# Editing a minibinder against a spider cystatin-like protein

A tryptophan in a loop was the most distinctive residue of this site, among glycines, valines and a few charged side chains. The target was a cystatin-like protein from the cobweb spiders (Theridiidae), possibly one domain of it, and the binder was a helical protein of 63 residues.

Target sequence: MSMHLNIFILFCMLSISYSMMTGGWTPVSDDNPDAHEHAKFAARKISASTNNLYHMKVTNVSNIRRQVVSGLNYKMTITLAPTECKKNQNVSRDEIENCPLLLCKAPLSCNVNLWVQAWLKEDGTKLTKSTCTPLPVDSNC

Starting binder: MSAAELQQQLDHYQRMRALWRDKRQELKQQGAEKHRRQIGRLSRWIDVANDQIAETKAALAAQ

Backbone model:
């Protein structure tokens, strides 16, 4: 009798725990300002991890999804385009956004996951996954 | 989604909202201007939770 009751309680507790781990993934509008700031963070991390000589900037953000956890998880597709600004120059984040594009170098399409914790002063955003694929170069090249 | 799954999702959103409200209050007590950006982000996160809570409650009522 008590063994069957303990198994039932354990089964119920496992079901509750599974459902309580995370919220669902919900869509976020493509013009959401917070998501665009996260896209810029991801672009800086991906650009820094590549061997190319030029800074990359975000030219498109799409397929944005958000999940409530102990903070916020984001999934999004971003387009990273190389710019004329070289990494070996002392160029600020704002200056990179104004750099002209290198039209004859392939942009990247990246699917990225980020985890955001609002109360941390530094490193409150983490790039938890990135998968990048080169896009076609302009035919005039 | 089943009513049981929707209720568990609602409980999760309500718990996270409570956590974020508590953290926001703590930061305000430490210095609202000093933590202005963090407080603003938590307020936006609370708004996200409010939207999810409302949506989940509506789904439960439609059961």
């Amino acid at each position: 009798m008590s063994m069957h009751l303990n198994i039932f309680i354990l089964f119920c507790m496992l079901s509750i725990s599974y459902s309580m781990m995370t919220g669902g993934w919900t869509p976020v509008s493509d013009d959401n300002p917070d998501a665009h700031e996260h896209a810029k963070f991801a672009a800086r991390k991906i650009s820094a991890s590549t061997n190319n000589l030029y800074h990359m900037k975000v030219t498109n953000v799409s397929n944005i999804r958000r999940q409530v956890v102990s903070g916020l998880n984001y999934k999004m597709t971003i387009t990273l385009a190389p710019t004329e600004c070289k990494k070996n120059q002392n160029v600020s984040r704002d200056e990179i956004e104004n750099c002209p594009l290198l039209l004859c170098k392939a942009p990247l399409s990246c699917n990225v996951n980020l985890w955001v914790q609002a109360w941390l002063k530094e490193d409150g955003t983490k790039l938890t996954k990135s998968t990048c694929t080169p896009l076609p170069v302009d035919s005039n090249c | 989604m089943s009513a049981a799954e929707l209720q568990q999702q609602l409980d999760h959103y309500q718990r996270m909202r409570a956590l974020w409200r508590d953290k926001r209050q703590e930061l305000k007590q430490q210095g609202a201007e000093k933590h202005r950006r963090q407080i603003g982000r938590l307020s936006r996160w609370i708004d996200v939770a409010n939207d999810q809570i409302a949506e989940t409650k509506a789904a439960l009522a439609a059961q």

All structures and outcomes here were computed, and none was measured. Each trial made one edit to the current lead, the best design up to that point, and was compared with it.

## 1. Gln52 to Glu

Gln52, on the binder's second helix, only grazed the target's Thr26. For the Glu variant, we'd expect weaker binding than the starting design's. No reliable pose emerged, and so faint a contact did not explain why.

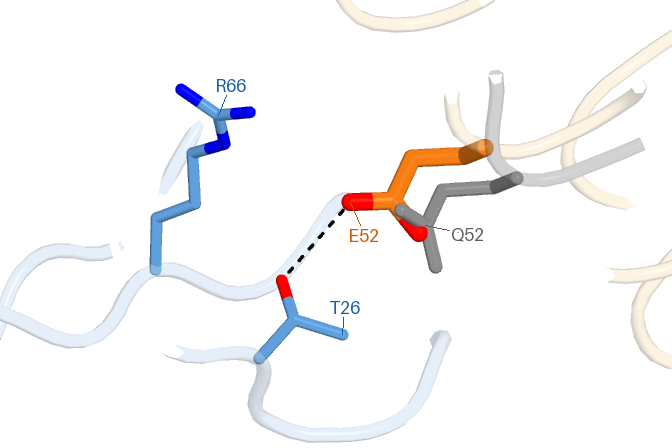
Gln52 to Glu near Thr26 and Arg66, with the old side chain gray, the new one orange and target residues blue. Throughout, dashed lines are the polar contacts of just the one model drawn; only those that persist from model to model count as bonds in the text.

## 2. Val48 to Ile

Val48, also on the second helix, rested against the target's Arg66. What Ile did, in the prediction, was boost binding, and this became the current lead. Ile kept the contact, its extra carbon probably covering more of the arginine's hydrocarbon stem. Elsewhere, binder Trp20 reached target Leu72, while binder Arg44 stopped packing against target Asp34.

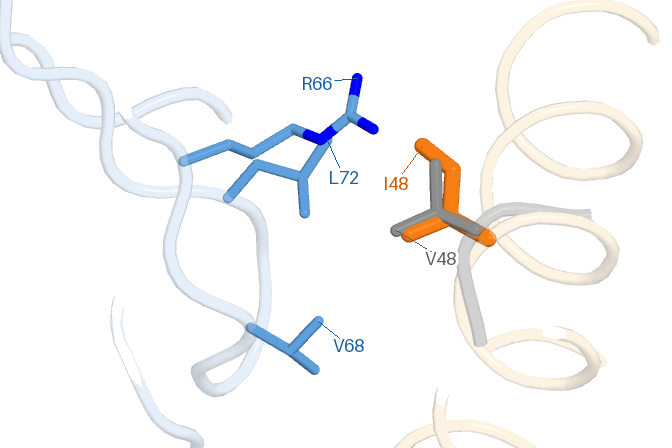
Val48 to Ile, with target Arg66, Val68 and Leu72.

## 3. Tyr13 to Arg

On the first helix, Tyr13 lay against the target's Gly23 and Val68 and hydrogen-bonded to the Gly24 backbone. Applied to this binder, Arg was predicted to be detrimental. The complex became uncertain, perhaps because a flexible, charged chain could not cover exposed backbone as a flat ring did.

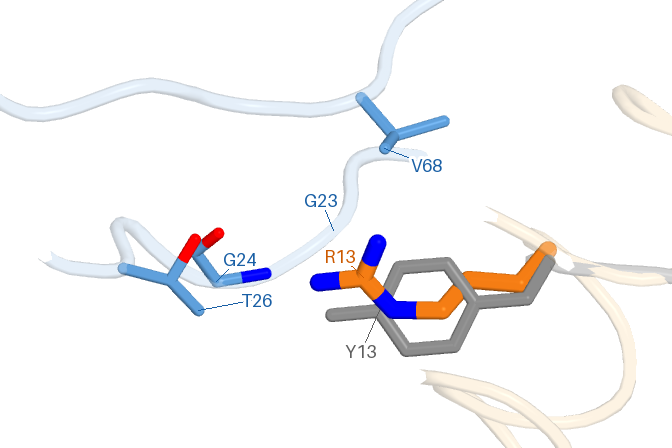
Tyr13 to Arg, laid onto the earlier pose, with target Gly23, Gly24 and Val68.

## 4. Lys23 to Glu

Lys23, on the first helix, leaned on the target's Trp119. With Glu there, we'd expect far weaker binding than the current lead's. The model found no convincing pose. An electron-rich tryptophan ring generally suits lysine's long stem and positive charge better than a carboxylate, which may account for the loss.

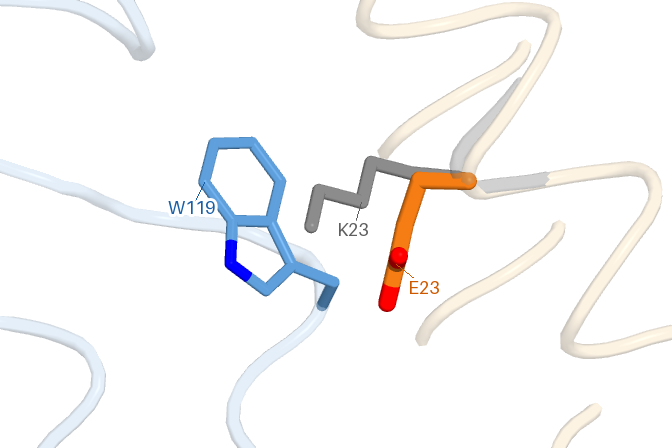
Lys23 to Glu, laid onto the earlier pose, with target Trp119.

## 5. Leu19 to His

Leu19, a helical turn earlier, packed against the target's Ser70. The computed effect of His was to reduce binding. It merely brushed Ser70 and Trp119, suggesting that the polar ring fitted this loop surface less snugly than leucine.

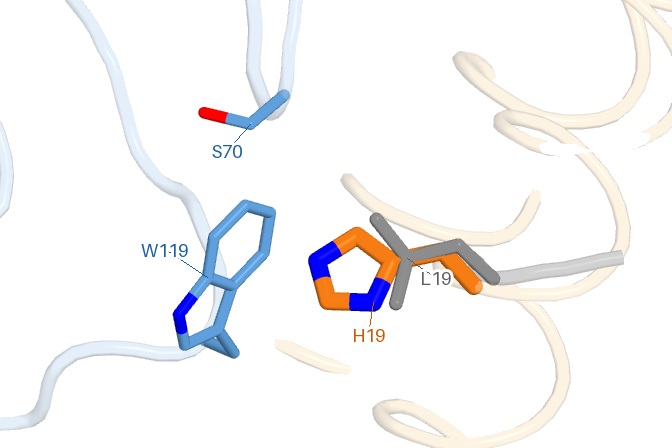
Leu19 to His, with target Ser70 and Trp119.

## 6. Glu5 to Tyr

Glu5, near the start of the first helix, touched the target's Met20. Tyr was predicted to be neutral for binding, and it was not kept. It made no lasting contact. Binder Gln8 also let go of Met20, while binder Gln9 gained hydrogen bonds to the target backbone at Thr22 and Gly24, so losses and gains may have cancelled.

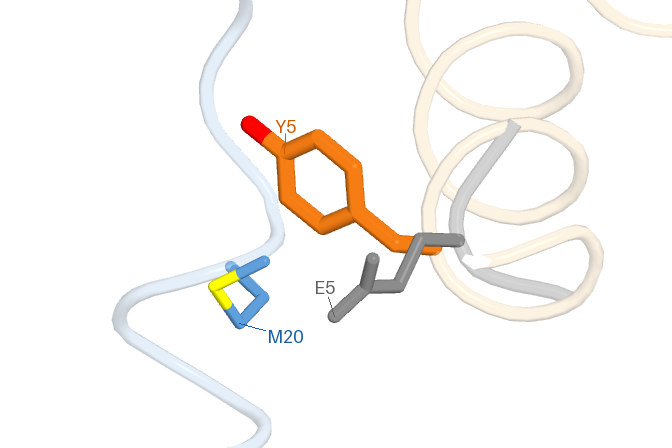
Glu5 to Tyr, with target Met20.

## 7. Gln52 to Phe

This trial returned to Gln52 and its light touch on the target's Thr26. For the Phe variant, we'd expect binding to be much weaker than the current lead's. No dependable pose was found. Both an acid and an aromatic had now fared worse than the neutral amide, for reasons the contacts left unclear.

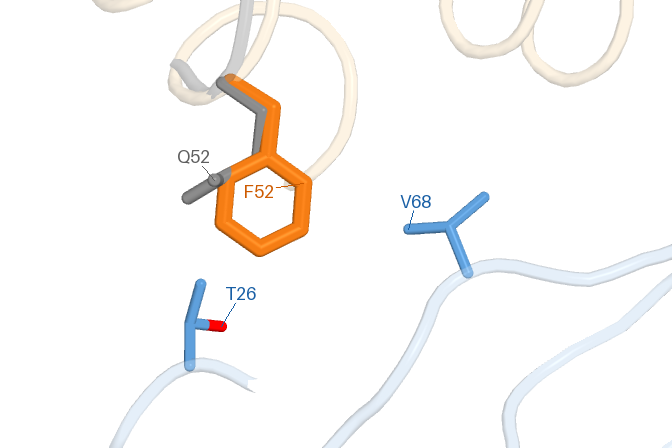
Gln52 to Phe, with target Thr26 and Val68.

## 8. Tyr13 to Lys

Tyr13, with its hold on the target's Gly23, Gly24 and Val68, was next replaced by Lys. The edit lowered modelled binding. As with Arg, the binder could not be placed reliably, supporting the idea that this patch preferred a ring to a long cation.

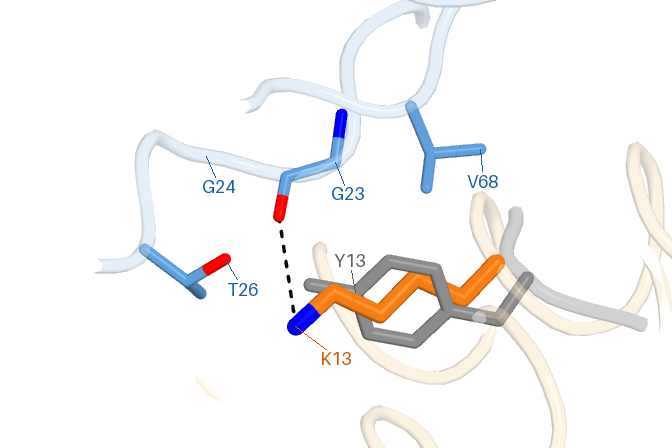
Tyr13 to Lys, with target Gly23, Gly24 and Val68.

## 9. Met16 to Leu

Met16, midway along the first helix, lay across the target's Val68, Val69 and Ser70. Leu was predicted to be highly detrimental, and it gave no trustworthy pose. Both residues are hydrophobic, so shape was the likely issue: methionine is slender and flexible, whereas leucine is shorter and branched.

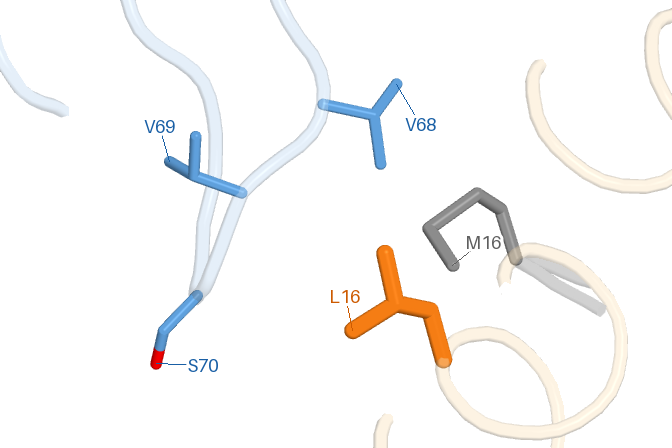
Met16 to Leu, with target Val68, Val69 and Ser70.

## 10. Leu42 to Gln

Leu42, on the second helix, sat against the target's Ala118 and Trp119. With Gln, we'd expect binding far below the current lead's. The pose was left unresolved, plausibly because a polar amide made a poor partner for these nonpolar side chains.

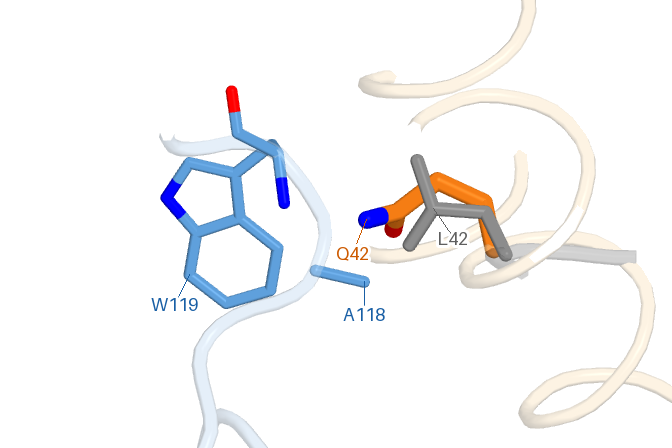
Leu42 to Gln, laid onto the earlier pose, with target Ala118 and Trp119.

## 11. His12 to Met

His12, on the first helix, packed against the target's Met21 and Thr22 and hydrogen-bonded to the backbone of Met21, Gly23 and Val68. What Met did was reduce predicted binding. No firm pose remained, probably because methionine could not replace the hydrogen bonds of histidine's ring nitrogens.

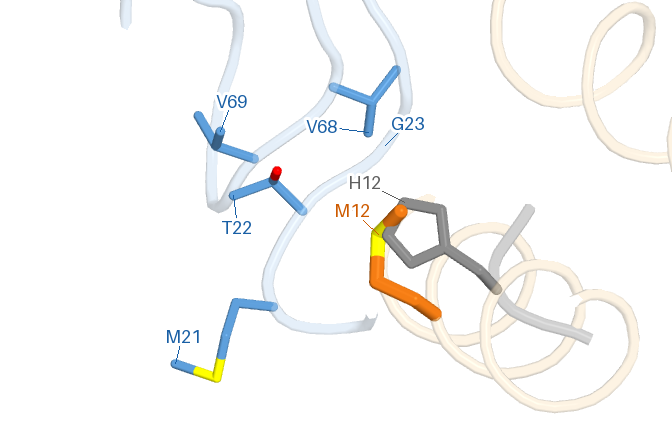
His12 to Met, with target Met21, Thr22, Gly23 and Val68.

## 12. Trp45 to Tyr

Trp45, on the second helix, contacted the target's Gly71, Leu72, Val116, Gln117 and Ala118. Tyr was predicted to be highly beneficial, and the variant became the current lead. It still packed against Gly71, Leu72 and Ala118, and added hydrogen bonds to the Val116 and Ala118 backbone. Its hydroxyl probably satisfied polar groups that tryptophan had only covered. Binder His12, Trp20 and Arg44 also gained packing against target Val69, Trp119 and Asp34, respectively.

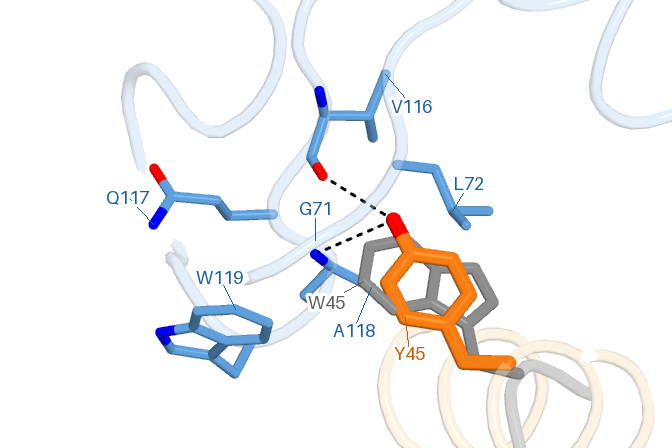
Trp45 to Tyr, with target Gly71, Leu72, Val116 and Ala118.

## 13. Ile48 to Ala

Ile48, introduced in trial 2, rested on the target's Arg66. For the Ala variant, we'd expect much weaker binding than the current lead's. No credible pose was found. The order of Ile, then Val, then Ala suggested that this position needed enough nonpolar bulk to reach the target.

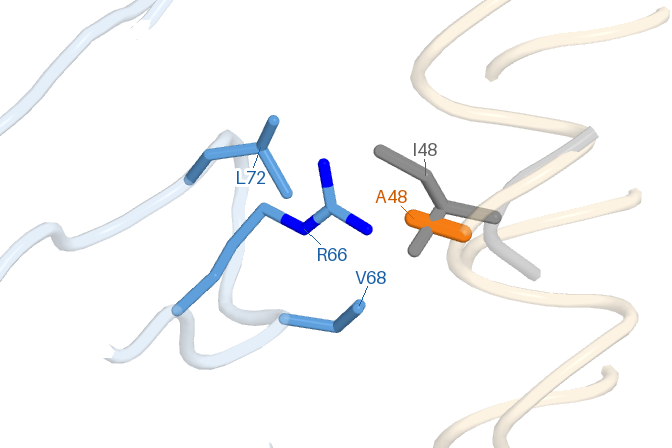
Ile48 to Ala, with target Arg66, Val68 and Leu72.

## 14. Lys23 to Glu

This edit was repeated with Tyr45 in place and Lys23 still against the target's Trp119. It sharply reduced computed binding. This time Glu23 held a pose against Trp119, and binder Tyr45 reached that ring too, but binder Leu19 and Trp20 lost their contacts with target Ser70. Touching the tryptophan was apparently not enough, and the charge probably mattered.

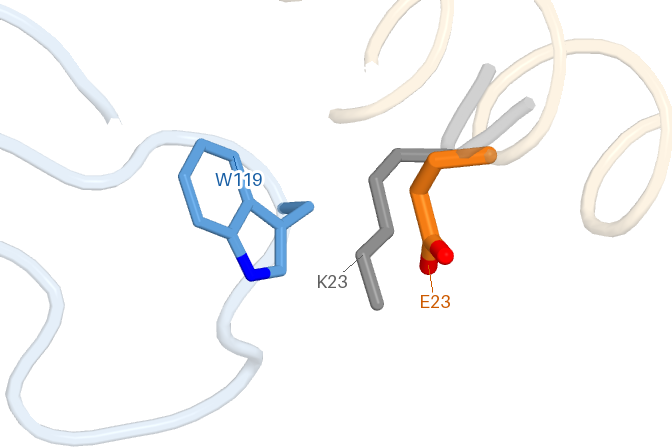
Lys23 to Glu, with target Trp119.

## 15. Trp20 to Phe

Trp20, on the first helix, touched the target's Val68, Ser70, Gly71, Leu72 and Trp119 and hydrogen-bonded to the Ser70 backbone. Phe was predicted to be beneficial, making this the current lead. It kept only the packing against Val68, Gly71 and Trp119.

The smaller ring may have let its neighbours settle better. Binder Arg41 gained a salt bridge to target Asp123, and binder Tyr45 and Glu5 met target Trp119 and Met20, respectively. However, binder His12 left target Val69, and binder Gln38 lost its hydrogen bond to the Trp119 backbone.

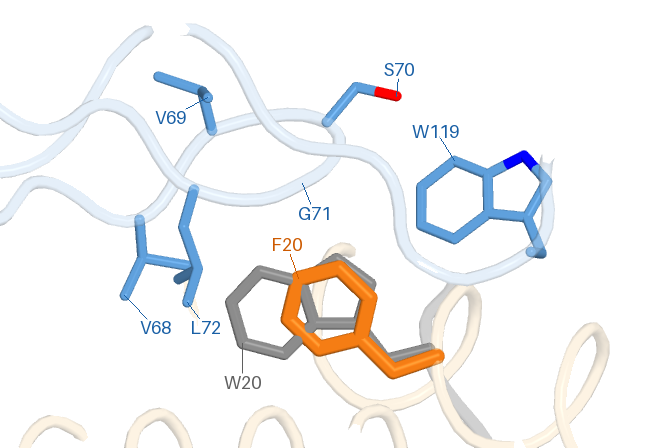
Trp20 to Phe, with target Val68, Ser70, Gly71 and Trp119.

## 16. Phe20 to Ser

Phe20 sat among the target's Val68, Gly71 and Trp119. With Ser, we'd expect binding far weaker than the current lead's. Ser hardly reached Trp119, and the pose shifted. Binder Tyr45 and Ile48 found new contacts, but binder His12 lost its hold on target Thr22 and Val68. Trimming the ring had been favored, whereas removing it probably left a gap.

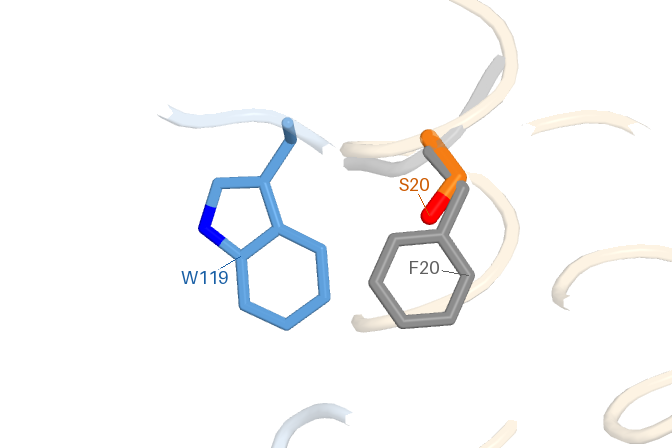
Phe20 to Ser, with the old binder laid onto the new pose, beside target Trp119.

## 17. Leu42 to Arg

Leu42 still packed against the target's Ala118 and Trp119. What Arg did was greatly reduce predicted binding, leaving no reliable pose. Arginine can stack on tryptophan, but together with the Gln result, this suggested a spot that needed a compact hydrophobic residue.

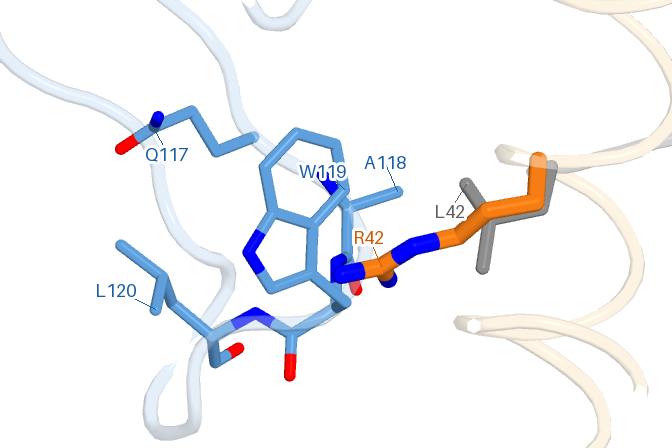
Leu42 to Arg, laid onto the earlier pose, with target Ala118 and Trp119.

## What this target wants

The best design came from trial 15 and carried Val48 to Ile, Trp45 to Tyr and Trp20 to Phe. It had a confidently modelled interface and was predicted to bind far better than the starting binder.

Final binder: MSAAELQQQLDHYQRMRALFRDKRQELKQQGAEKHRRQIGRLSRYIDIANDQIAETKAALAAQ

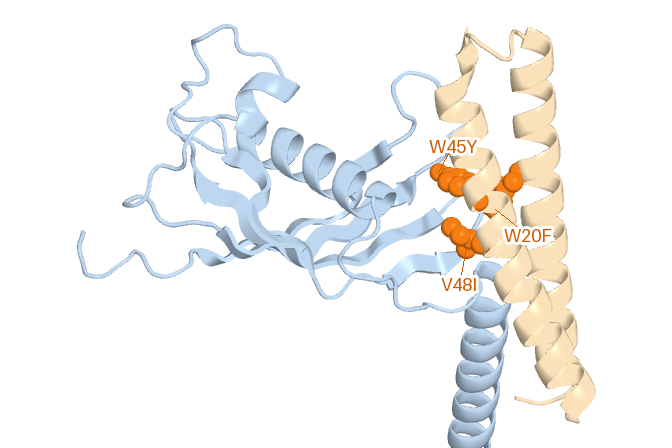
The final complex, with the target pale blue, the binder pale orange and the changed side chains as orange spheres.

The predictions favored a close fit around the target's Trp119 and its Val68 to Leu72 stretch. On the binder, that meant Phe20 as a modest aromatic, Met16 as a flexible hydrophobe, Leu19 and Leu42 as nonpolar packing, and Lys23 as a long cation beside the tryptophan. Ile48 supplied bulk against target Arg66.

They also favored rings that could hydrogen-bond to the target's backbone: binder His12 and Tyr13 around target Met21 to Gly24, and binder Tyr45 at target Val116 and Ala118. Binder Arg37, Arg41 and Arg44 formed salt bridges with target Glu37, Asp123 and Asp34, respectively, though no edit tested them.

Binder position 5 tolerated Tyr, but the predictions argued against Met at 12, cations at 13, Leu at 16, His at 19, an acid at 23, polar residues at 42, very small ones at 20 or 48, and Glu or Phe at 52. At 20 and 45, they preferred a smaller, well-fitted ring to tryptophan.